The target was a four helix bundle protein from Bacteroidota.

Target sequence: MARSSGSIGANYIEANENLGVKDLAMHLKISRKEAKESKYWLTLLQDLNPQLHSISSVLISECEELRLIFSSIINKL

Starting minibinder sequence: QPLSLRELVALARALFAAAQSGDSERAEYLIRRIMRKIARVKRFLYRFLAEQGIDPAFLDIILDAADDDDDDDDDQ

The two are predicted to dock like this:
């Protein structure tokens, strides 16, 4: 369910078109940190559970890919 | 929101805890949920990149360049 906060900040948004881009960049940076944190937990899982090495390696690689995609997008903003 | 990874963090932490407690059934369940969440996020990101005119086939080239950047997520 979407929350409309546009009415509250409508004047700021109209006067500052860069606010939308800054908000997107902030969300992408948060998502990048979350991808790194997910990778951390999966790395710890792998280190302590060698029998899960194959599947944990896949998940770690996917999280790293997400982190790099977020970084790439942020750099282009 | 499709870009949020808060659930992924929680799932990864829970998977670690389930593995440490020997709960193999819960661990298998969490692995499937993690893979599904990742797939959903990746599908959204690929669609977003395609809308920006970036061919997903060149993603490996982009990832190689970004990897040289800095894998540190904090400023500087």
């Amino acid at each position: 369910m979407a929350r409309s906060s546009g009415s509250i900040g409508a004047n700021y948004i109209e006067a500052n078109e860069n606010l939308g881009v800054k908000d997107l960049a902030m969300h992408l940076k948060i998502s990048r940190k979350e991808a790194k944190e997910s990778k951390y937990w999966l790395t710890l899982l792998q280190d302590l559970n060698p029998q899960l090495h194959s599947i944990s390696s896949v998940l770690i690689s996917e999280c790293e890919e997400l982190r790099l995609i977020f970084s790439s997008i942020i750099n282009k903003l | 929101q499709p870009l949020s990874l808060r659930e992924l963090v929680a799932l990864a932490r829970a998977l670690f805890a389930a593995a440490q407690s020997g709960d193999s059934e819960r661990a298998e369940y969490l692995i499937r949920r993690i893979m599904r969440k990742i797939a959903r996020v990746k599908r959204f990101l690929y669609r977003f990149l395609a809308e920006q005119g970036i061919d997903p086939a060149f993603l490996d080239i982009i990832l190689d360049a970004a990897d040289d950047d800095d894998d540190d997520d904090d400023d500087q």

All structures and binding outcomes described here were computed, and none was measured.

The first variant carried the binder mutations L5F and I31S, which together were predicted to weaken binding. In the parent, here the starting design, L5 of the first helix had packed against target E34, A35 and F70, and I31 of the second helix against target I55. The variant could not be placed reliably on the target. Phenylalanine may have crowded the first site, or the small, polar serine may have left the second uncovered.

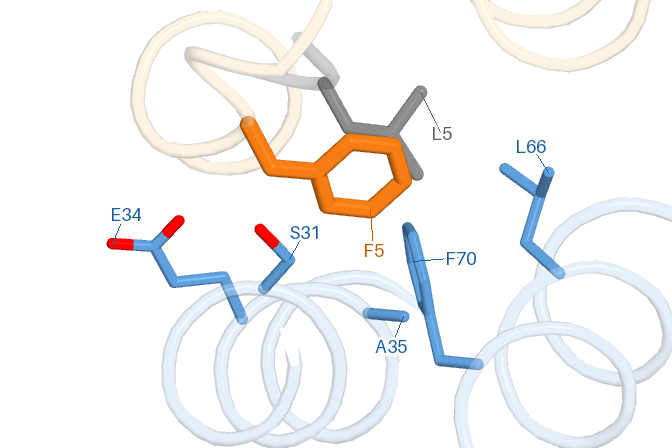
L5F near target S31, E34, A35, L66 and F70, with the old side chain in gray, the new one in orange and target residues in blue. Only one of the repeated predictions is pictured each time, with dashes for its possible hydrogen bonds; the text goes by what most predictions agree on, which may be fewer bonds.

Combining F16M, I34R, I38V and L45V gave a large predicted loss. The parent's F16 had rested on target W41, L44, L45 and L48, while its second helix had set I34 against target L59, I38 against target E62, and L45 against target I69 and F70. No dependable complex emerged. Removing a ring, shortening two side chains and adding a charge plausibly eroded hydrophobic packing on both helices.

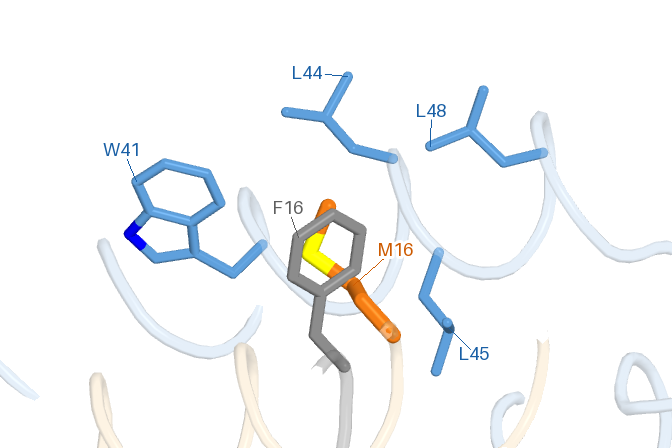
F16M beside target W41, L44, L45 and L48.

L5Y, R6D, L45E and D67S were together predicted to weaken binding greatly, and the binder's placement became uncertain. Aspartate brought a negative charge to position 6, whose backbone had hydrogen-bonded to the acidic target E34, and glutamate replaced the leucine covering target I69 and F70. Either could have been costly, as could the bulky tyrosine. Binder D67 had made no lasting contact.

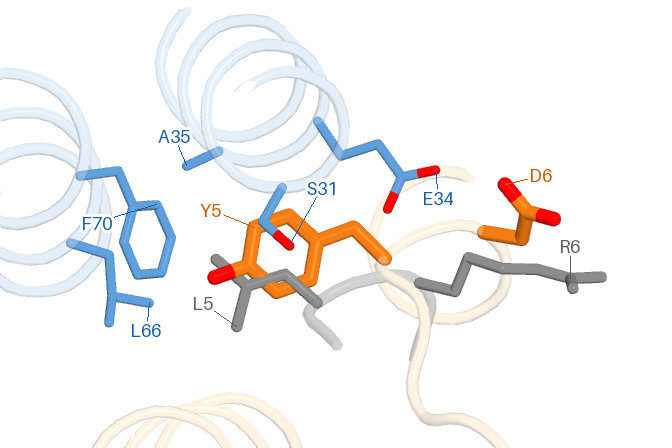
L5Y and R6D, shown with target S31, E34, A35, L66 and F70.

The pair L5A and V41L produced a large predicted gain and became the parent. Alanine gave up the leucine's packing on target A35 and F70 but kept the backbone hydrogen bond to target E34. On the second helix, leucine packed against target L66, which valine had only grazed. The longer side chain may have filled a gap while the shorter one let the first helix settle, although neither mutation was tested alone.

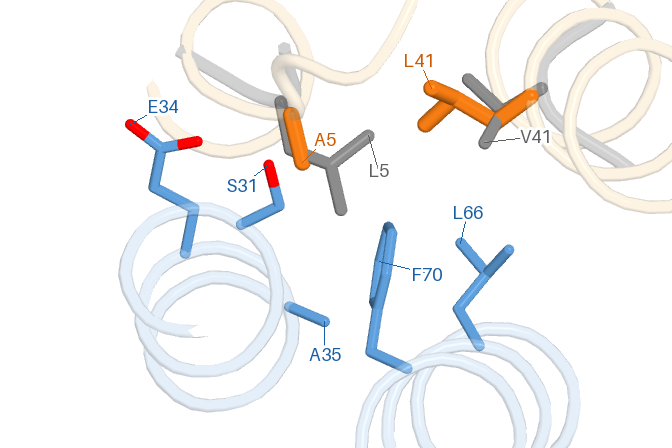
L5A and V41L, shown with target S31, E34, A35, L66 and F70.

With I31F, Y46R and D69Y, binding was predicted to weaken sharply. In the parent, I31 had packed on target I55, Y46 had hydrogen-bonded to target E65 and lain against target I69, and D69 had only brushed target R67. The variant lacked a reliable binding position, leaving the cause open. Phenylalanine may have fitted poorly where a branched aliphatic side chain had sat.

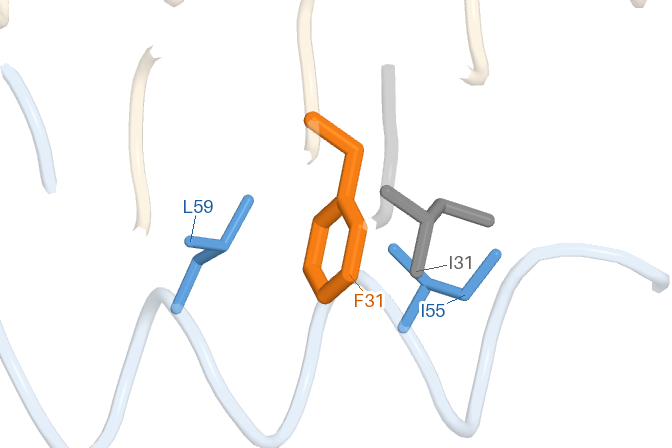
I31F near target I55 and L59.

A large predicted loss followed from R6N, L8A, L15E and D73N. Binder L8 had packed on target S38 and binder L15 on target L45, but none of the four new residues held a steady contact. The binder shifted, gaining packing through its second helix while losing backbone hydrogen bonds to target S31 and E34. A charge facing a leucine, with less bulk at position 8, plausibly dislodged the first helix.

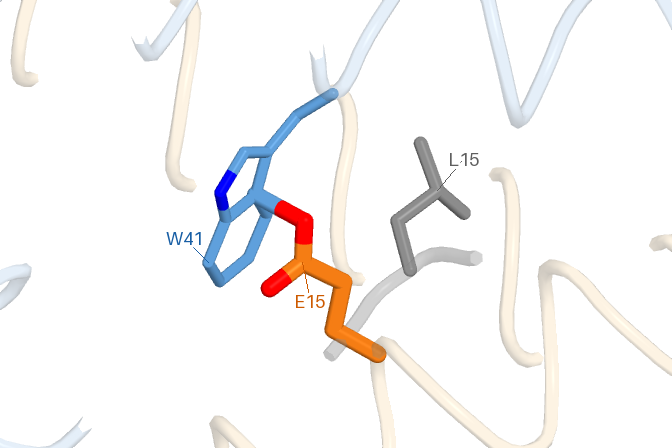
L15E near target W41, with the old binder laid onto the new pose.

The single mutation D67P was predicted to strengthen binding and was carried forward. Neither residue at this loop position made a lasting contact with the target, so the contacts did not explain the gain. Proline restricts the backbone and removed one charge from a very acidic tail, either of which might have helped indirectly.

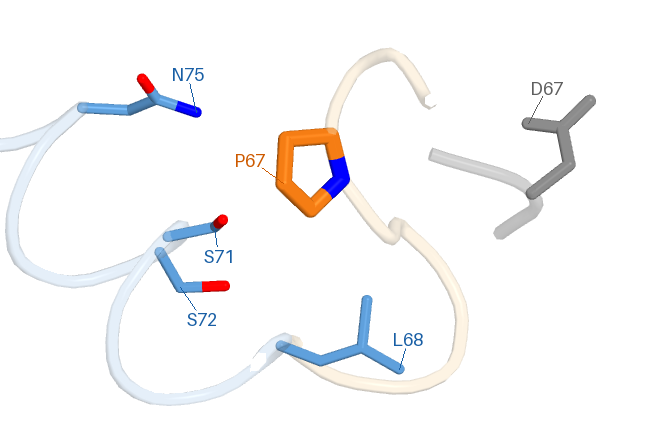
D67P near target L68, S71, S72 and N75, with the old binder laid onto the new pose.

Introducing R6E and L49Y led to a large predicted loss, with no well-defined complex. The parent's R6 had lain close to the like-charged target R3, but its backbone had bonded to target E34, so glutamate may simply have exchanged one repulsion for another. Tyrosine may also have been too large where binder L49 had met target I73.

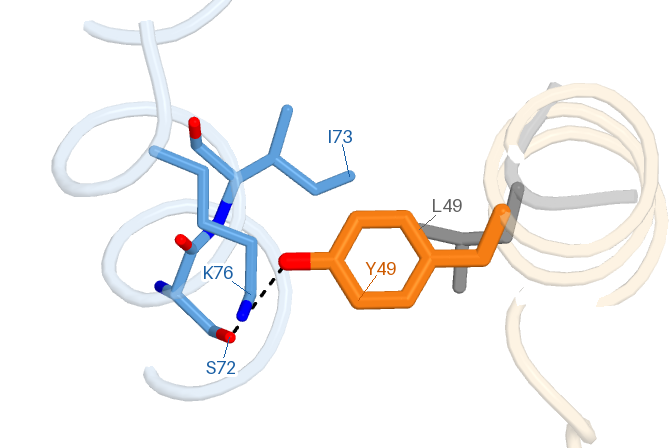
L49Y beside target S72, I73 and K76.

The variant with M35R, F44N, F58D and D69G showed a predicted gain and became the parent. Arginine kept the methionine's packing on target L59 and added a salt bridge to target E62, while binder K42 lost its own bridge to that glutamate. An aliphatic stem with a charged tip suits such a boundary between hydrophobic and acidic surface, though its share of the gain was not isolated. D58 touched target K76 more lightly than phenylalanine had, and N44 and G69 made no steady contact. Binder L59 moved from target I69 to target S72 and K76.

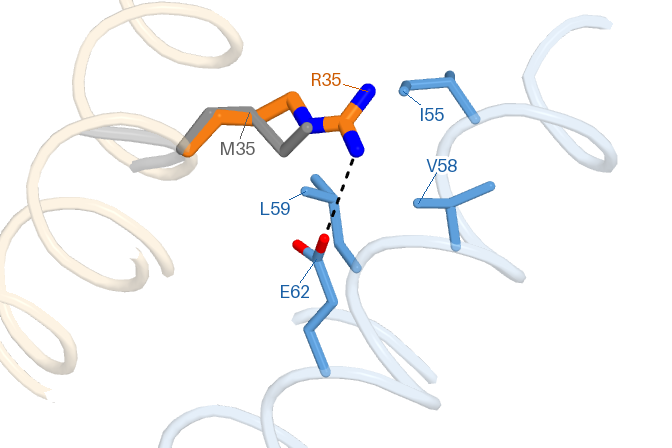
M35R with target I55, V58, L59 and E62.

Q20S, L49A and I62A, all reductions in size, were together predicted to strengthen binding and were retained. Serine lost a marginal contact with target L48 and N49, A49 still packed on target I73, and A62 only skimmed target L68 and S72. Elsewhere, binder L3, L45 and Q52 gained packing on target L28, I73 and L77, respectively, while binder L59 left target S72 and K76. Smaller side chains may have allowed the second helix to sit closer.

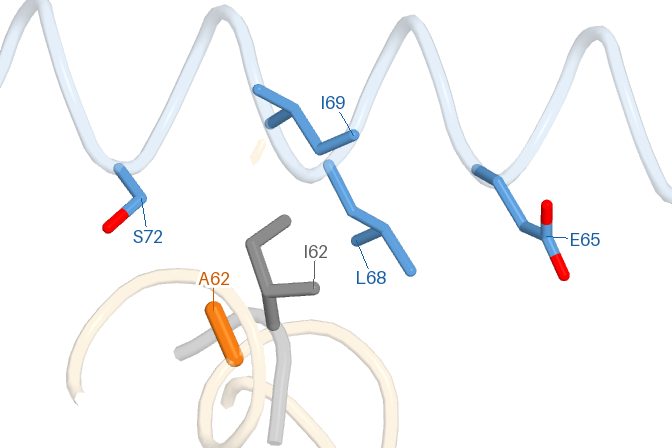
I62A near target E65, L68, I69 and S72.

L63M with D73Q left predicted binding essentially unchanged, and the parent was kept. On the binder's third helix, methionine packed against target E65 and I69 just as leucine had, consistent with their similar size and hydrophobicity. Tail position 73 remained without a steady contact.

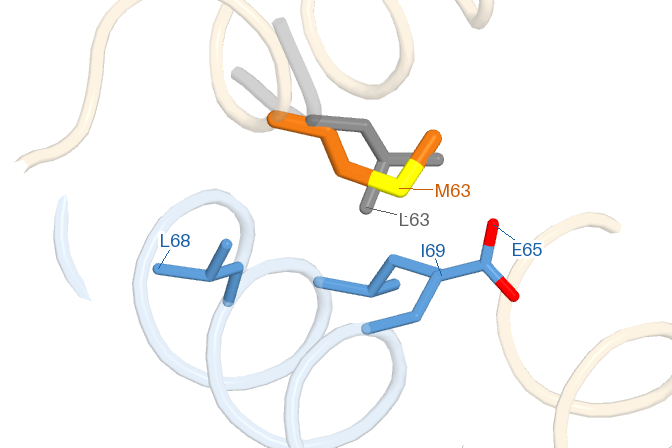
L63M beside target E65, L68 and I69.

For L3D, V9I, A12F and L41Y, the predicted loss was large. Binder position 3 lost its contacts with target L28 and S31, and position 9 those with target E34, E37 and S38. F12 kept target L42 but lost target S38, whereas Y41 reached beyond target L66 to G9 and F70. The binder shifted, and its backbone hydrogen bonds to target E34 disappeared. The added bulk probably pushed the first helix out of place, despite the tyrosine's wider reach.

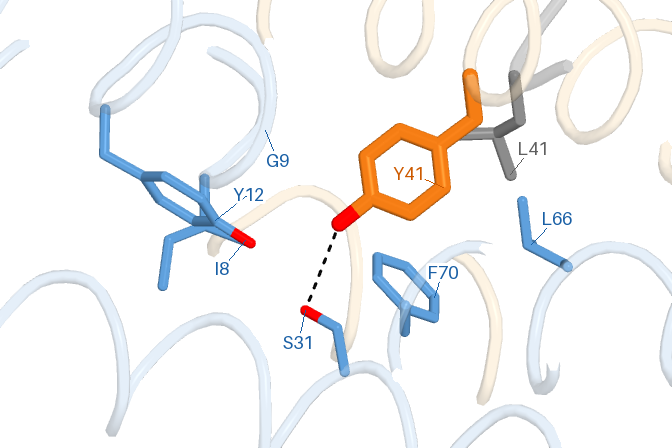
L41Y among target I8, G9, Y12, S31, L66 and F70.

F48V made no appreciable difference to predicted binding and was not retained. Phenylalanine, on the second helix, had spanned target L24, L28 and I73, whereas valine reached only target L24. Binder Q52 gained packing on that same leucine, and binder L3 lost target L28. The ring therefore appeared dispensable, perhaps because a neighbor partly compensated.

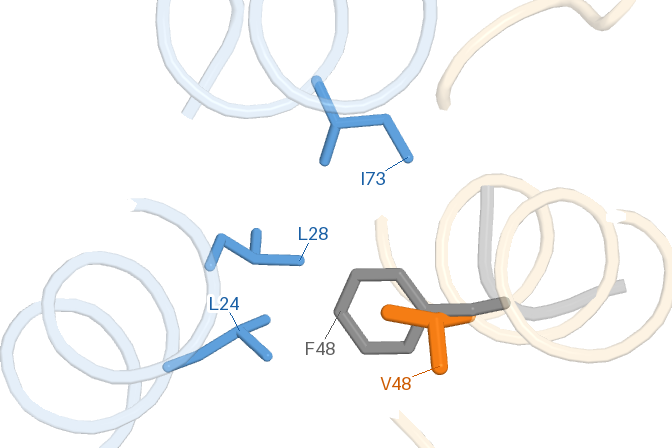
F48V with target L24, L28 and I73.

On its own, L15R was predicted to weaken binding severely. The leucine had packed on target L45 from the first helix, and with arginine the binder found no convincing position. A charge was probably hard to accommodate on this hydrophobic surface, which would also fit the earlier loss in the variant containing L15E.

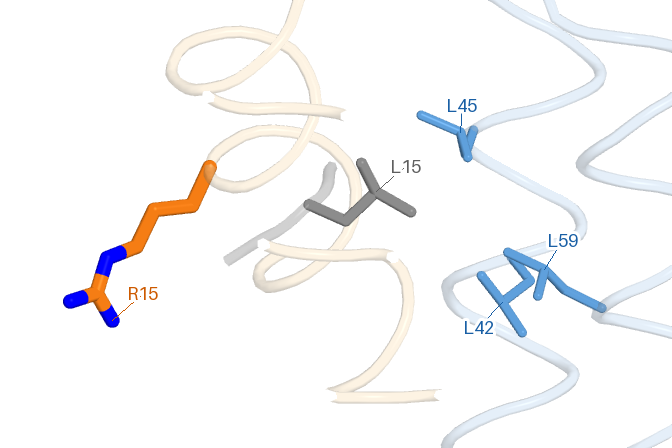
L15R near target L42, L45 and L59, with the variant laid onto the earlier design's pose.

Predicted binding stayed about level with D74S, so the parent stood. The tail aspartate had only brushed target R32, and serine made no steady contact, while binder P67 gained packing on target L68. So slight an encounter between opposite charges had apparently contributed little.

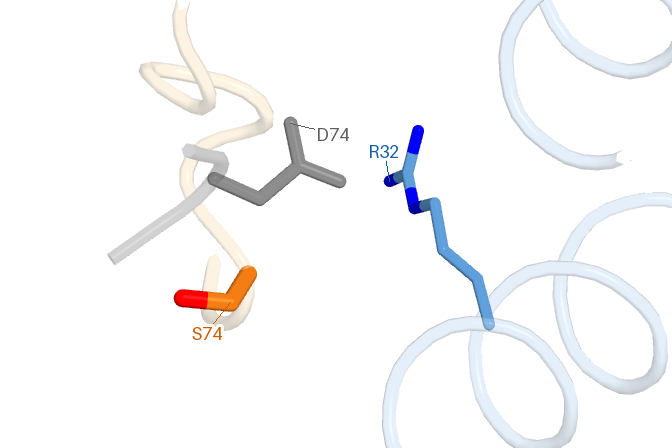
D74S near target R32.

S4K and L63D together brought neither a predicted gain nor a loss, and were set aside. Lysine, like serine, only grazed target S31 and E34. Aspartate abandoned the leucine's packing on target E65 and I69, but binder D58 and L59 formed new contacts with target S72, and binder A5 exchanged packing on target E34 for S31. The third helix seemed able to rearrange at little cost.

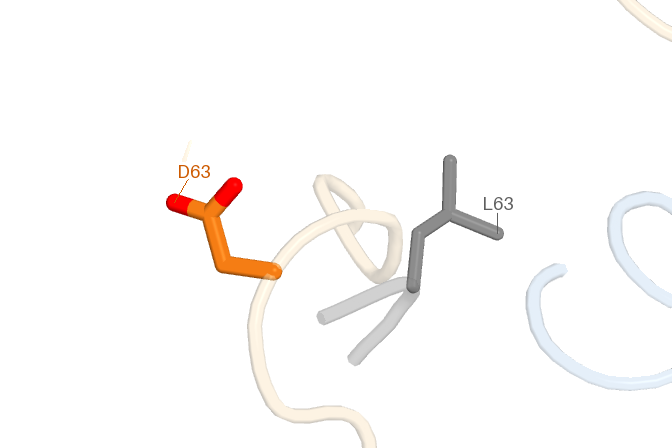
L63D, with the old binder laid onto the new pose and no target residue close enough to be drawn.

D72Q was likewise neutral for predicted binding and was not kept. Although binder D72 had formed a salt bridge with target K36 in the starting design, it had no steady partner in this parent, and neither did glutamine. The charge thus appeared unnecessary.

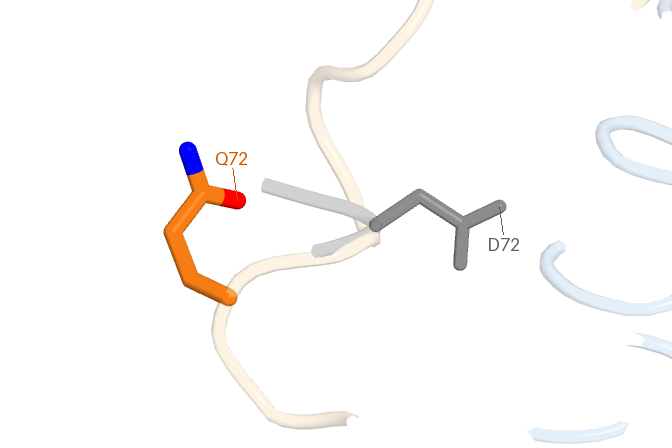
D72Q, with the old binder laid onto the new pose and no target residue close enough to be drawn.

The combination of F16L, I31V, K42H and D72Y was predicted to weaken binding. L16 kept target W41, L44 and L45 but no longer reached target L48, and V31 kept target I55 but lost target L59. H42 still packed on target I69, without the lysine's salt bridge to target E65, while Y72 made only glancing contact with target K36. Several small losses of reach and charge pairing may have added up.

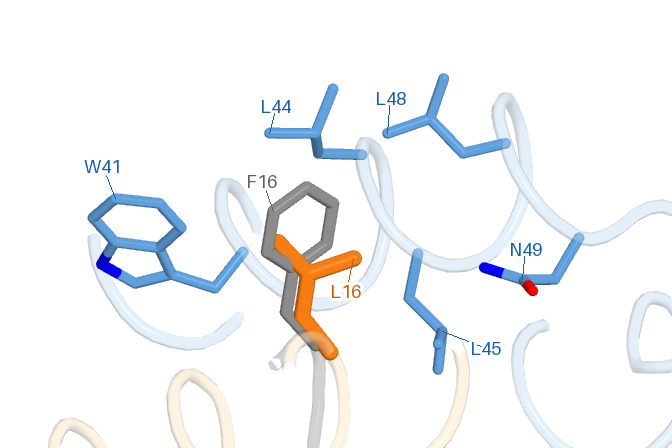
F16L beside target W41, L44, L45, L48 and N49.

L45W, L59Q and D72Y resulted in a predicted loss. Tryptophan retained the leucine's contacts with target I69, F70 and I73 and added target G9, L24 and L28. Glutamine at position 59 moved from target I73 to L68, and Y72 had no steady partner. The binder shifted, gaining contacts with target I8, but its L3, A49 and Q52 lost their packing on target L28, I73 and L77. The large ring may have displaced its neighbors, though the polar glutamine could also have been responsible.

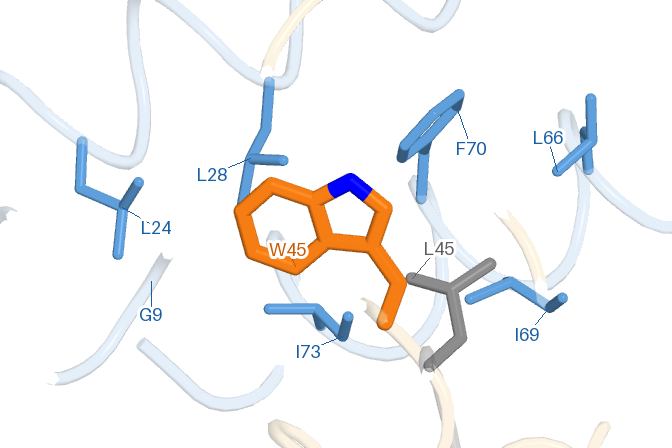
L45W among target G9, L24, L28, L66, I69, F70 and I73.

The best design overall carried L5A, Q20S, M35R, V41L, F44N, L49A, F58D, I62A, D67P and D69G. It had a confidently modelled interface and a large predicted gain over the starting design.

Final sequence: QPLSARELVALARALFAAASSGDSERAEYLIRRIRRKIARLKRNLYRFAAEQGIDPADLDIALDAAPDGDDDDDDQ

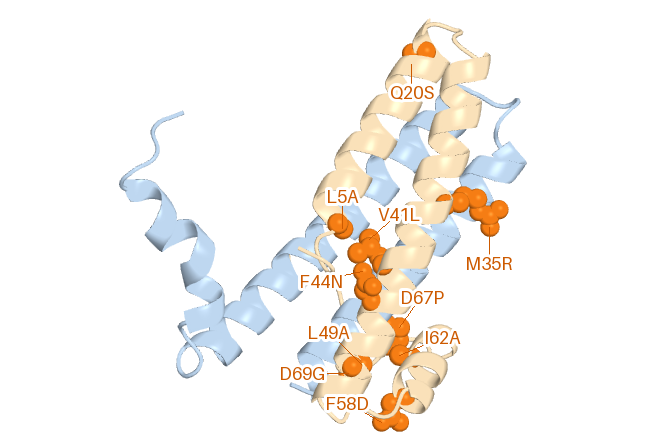
The final complex, with the target in pale blue, the binder in pale orange and side chains that differ from the start as orange spheres.

Against this target, the predictions favored two closely seated, largely hydrophobic binder helices. At the start of the binder, residues 3, 5, 6 and 9 made backbone hydrogen bonds to target S31, E34 and S38, and the best design had compact side chains at positions 5, 9 and 12. Binder L15 against target L45 was the best-supported hydrophobic requirement, with the ring of binder F16 covering the adjacent patch from target W41 to L48.

On the second helix, the predictions favored aliphatic residues of moderate size: I31 against target I55 and L59, I38 and L41 against target L66, and L45 against target I69, F70 and I73, with alanine sufficient at position 49. Long, basic side chains at binder positions 35 and 42 suited target E62 and E65. Most of these preferences were inferred from mutations made in groups.

Binder positions 48, 63 and 72 to 74 tolerated substitution, while proline was favored at 67. The changes to avoid, on these predictions, were charge at position 15 and, less certainly, acidic residues at 3, 6 or 45 and aromatic bulk at 5, 12, 31, 41, 45 or 49, even where a larger side chain touched more of the target.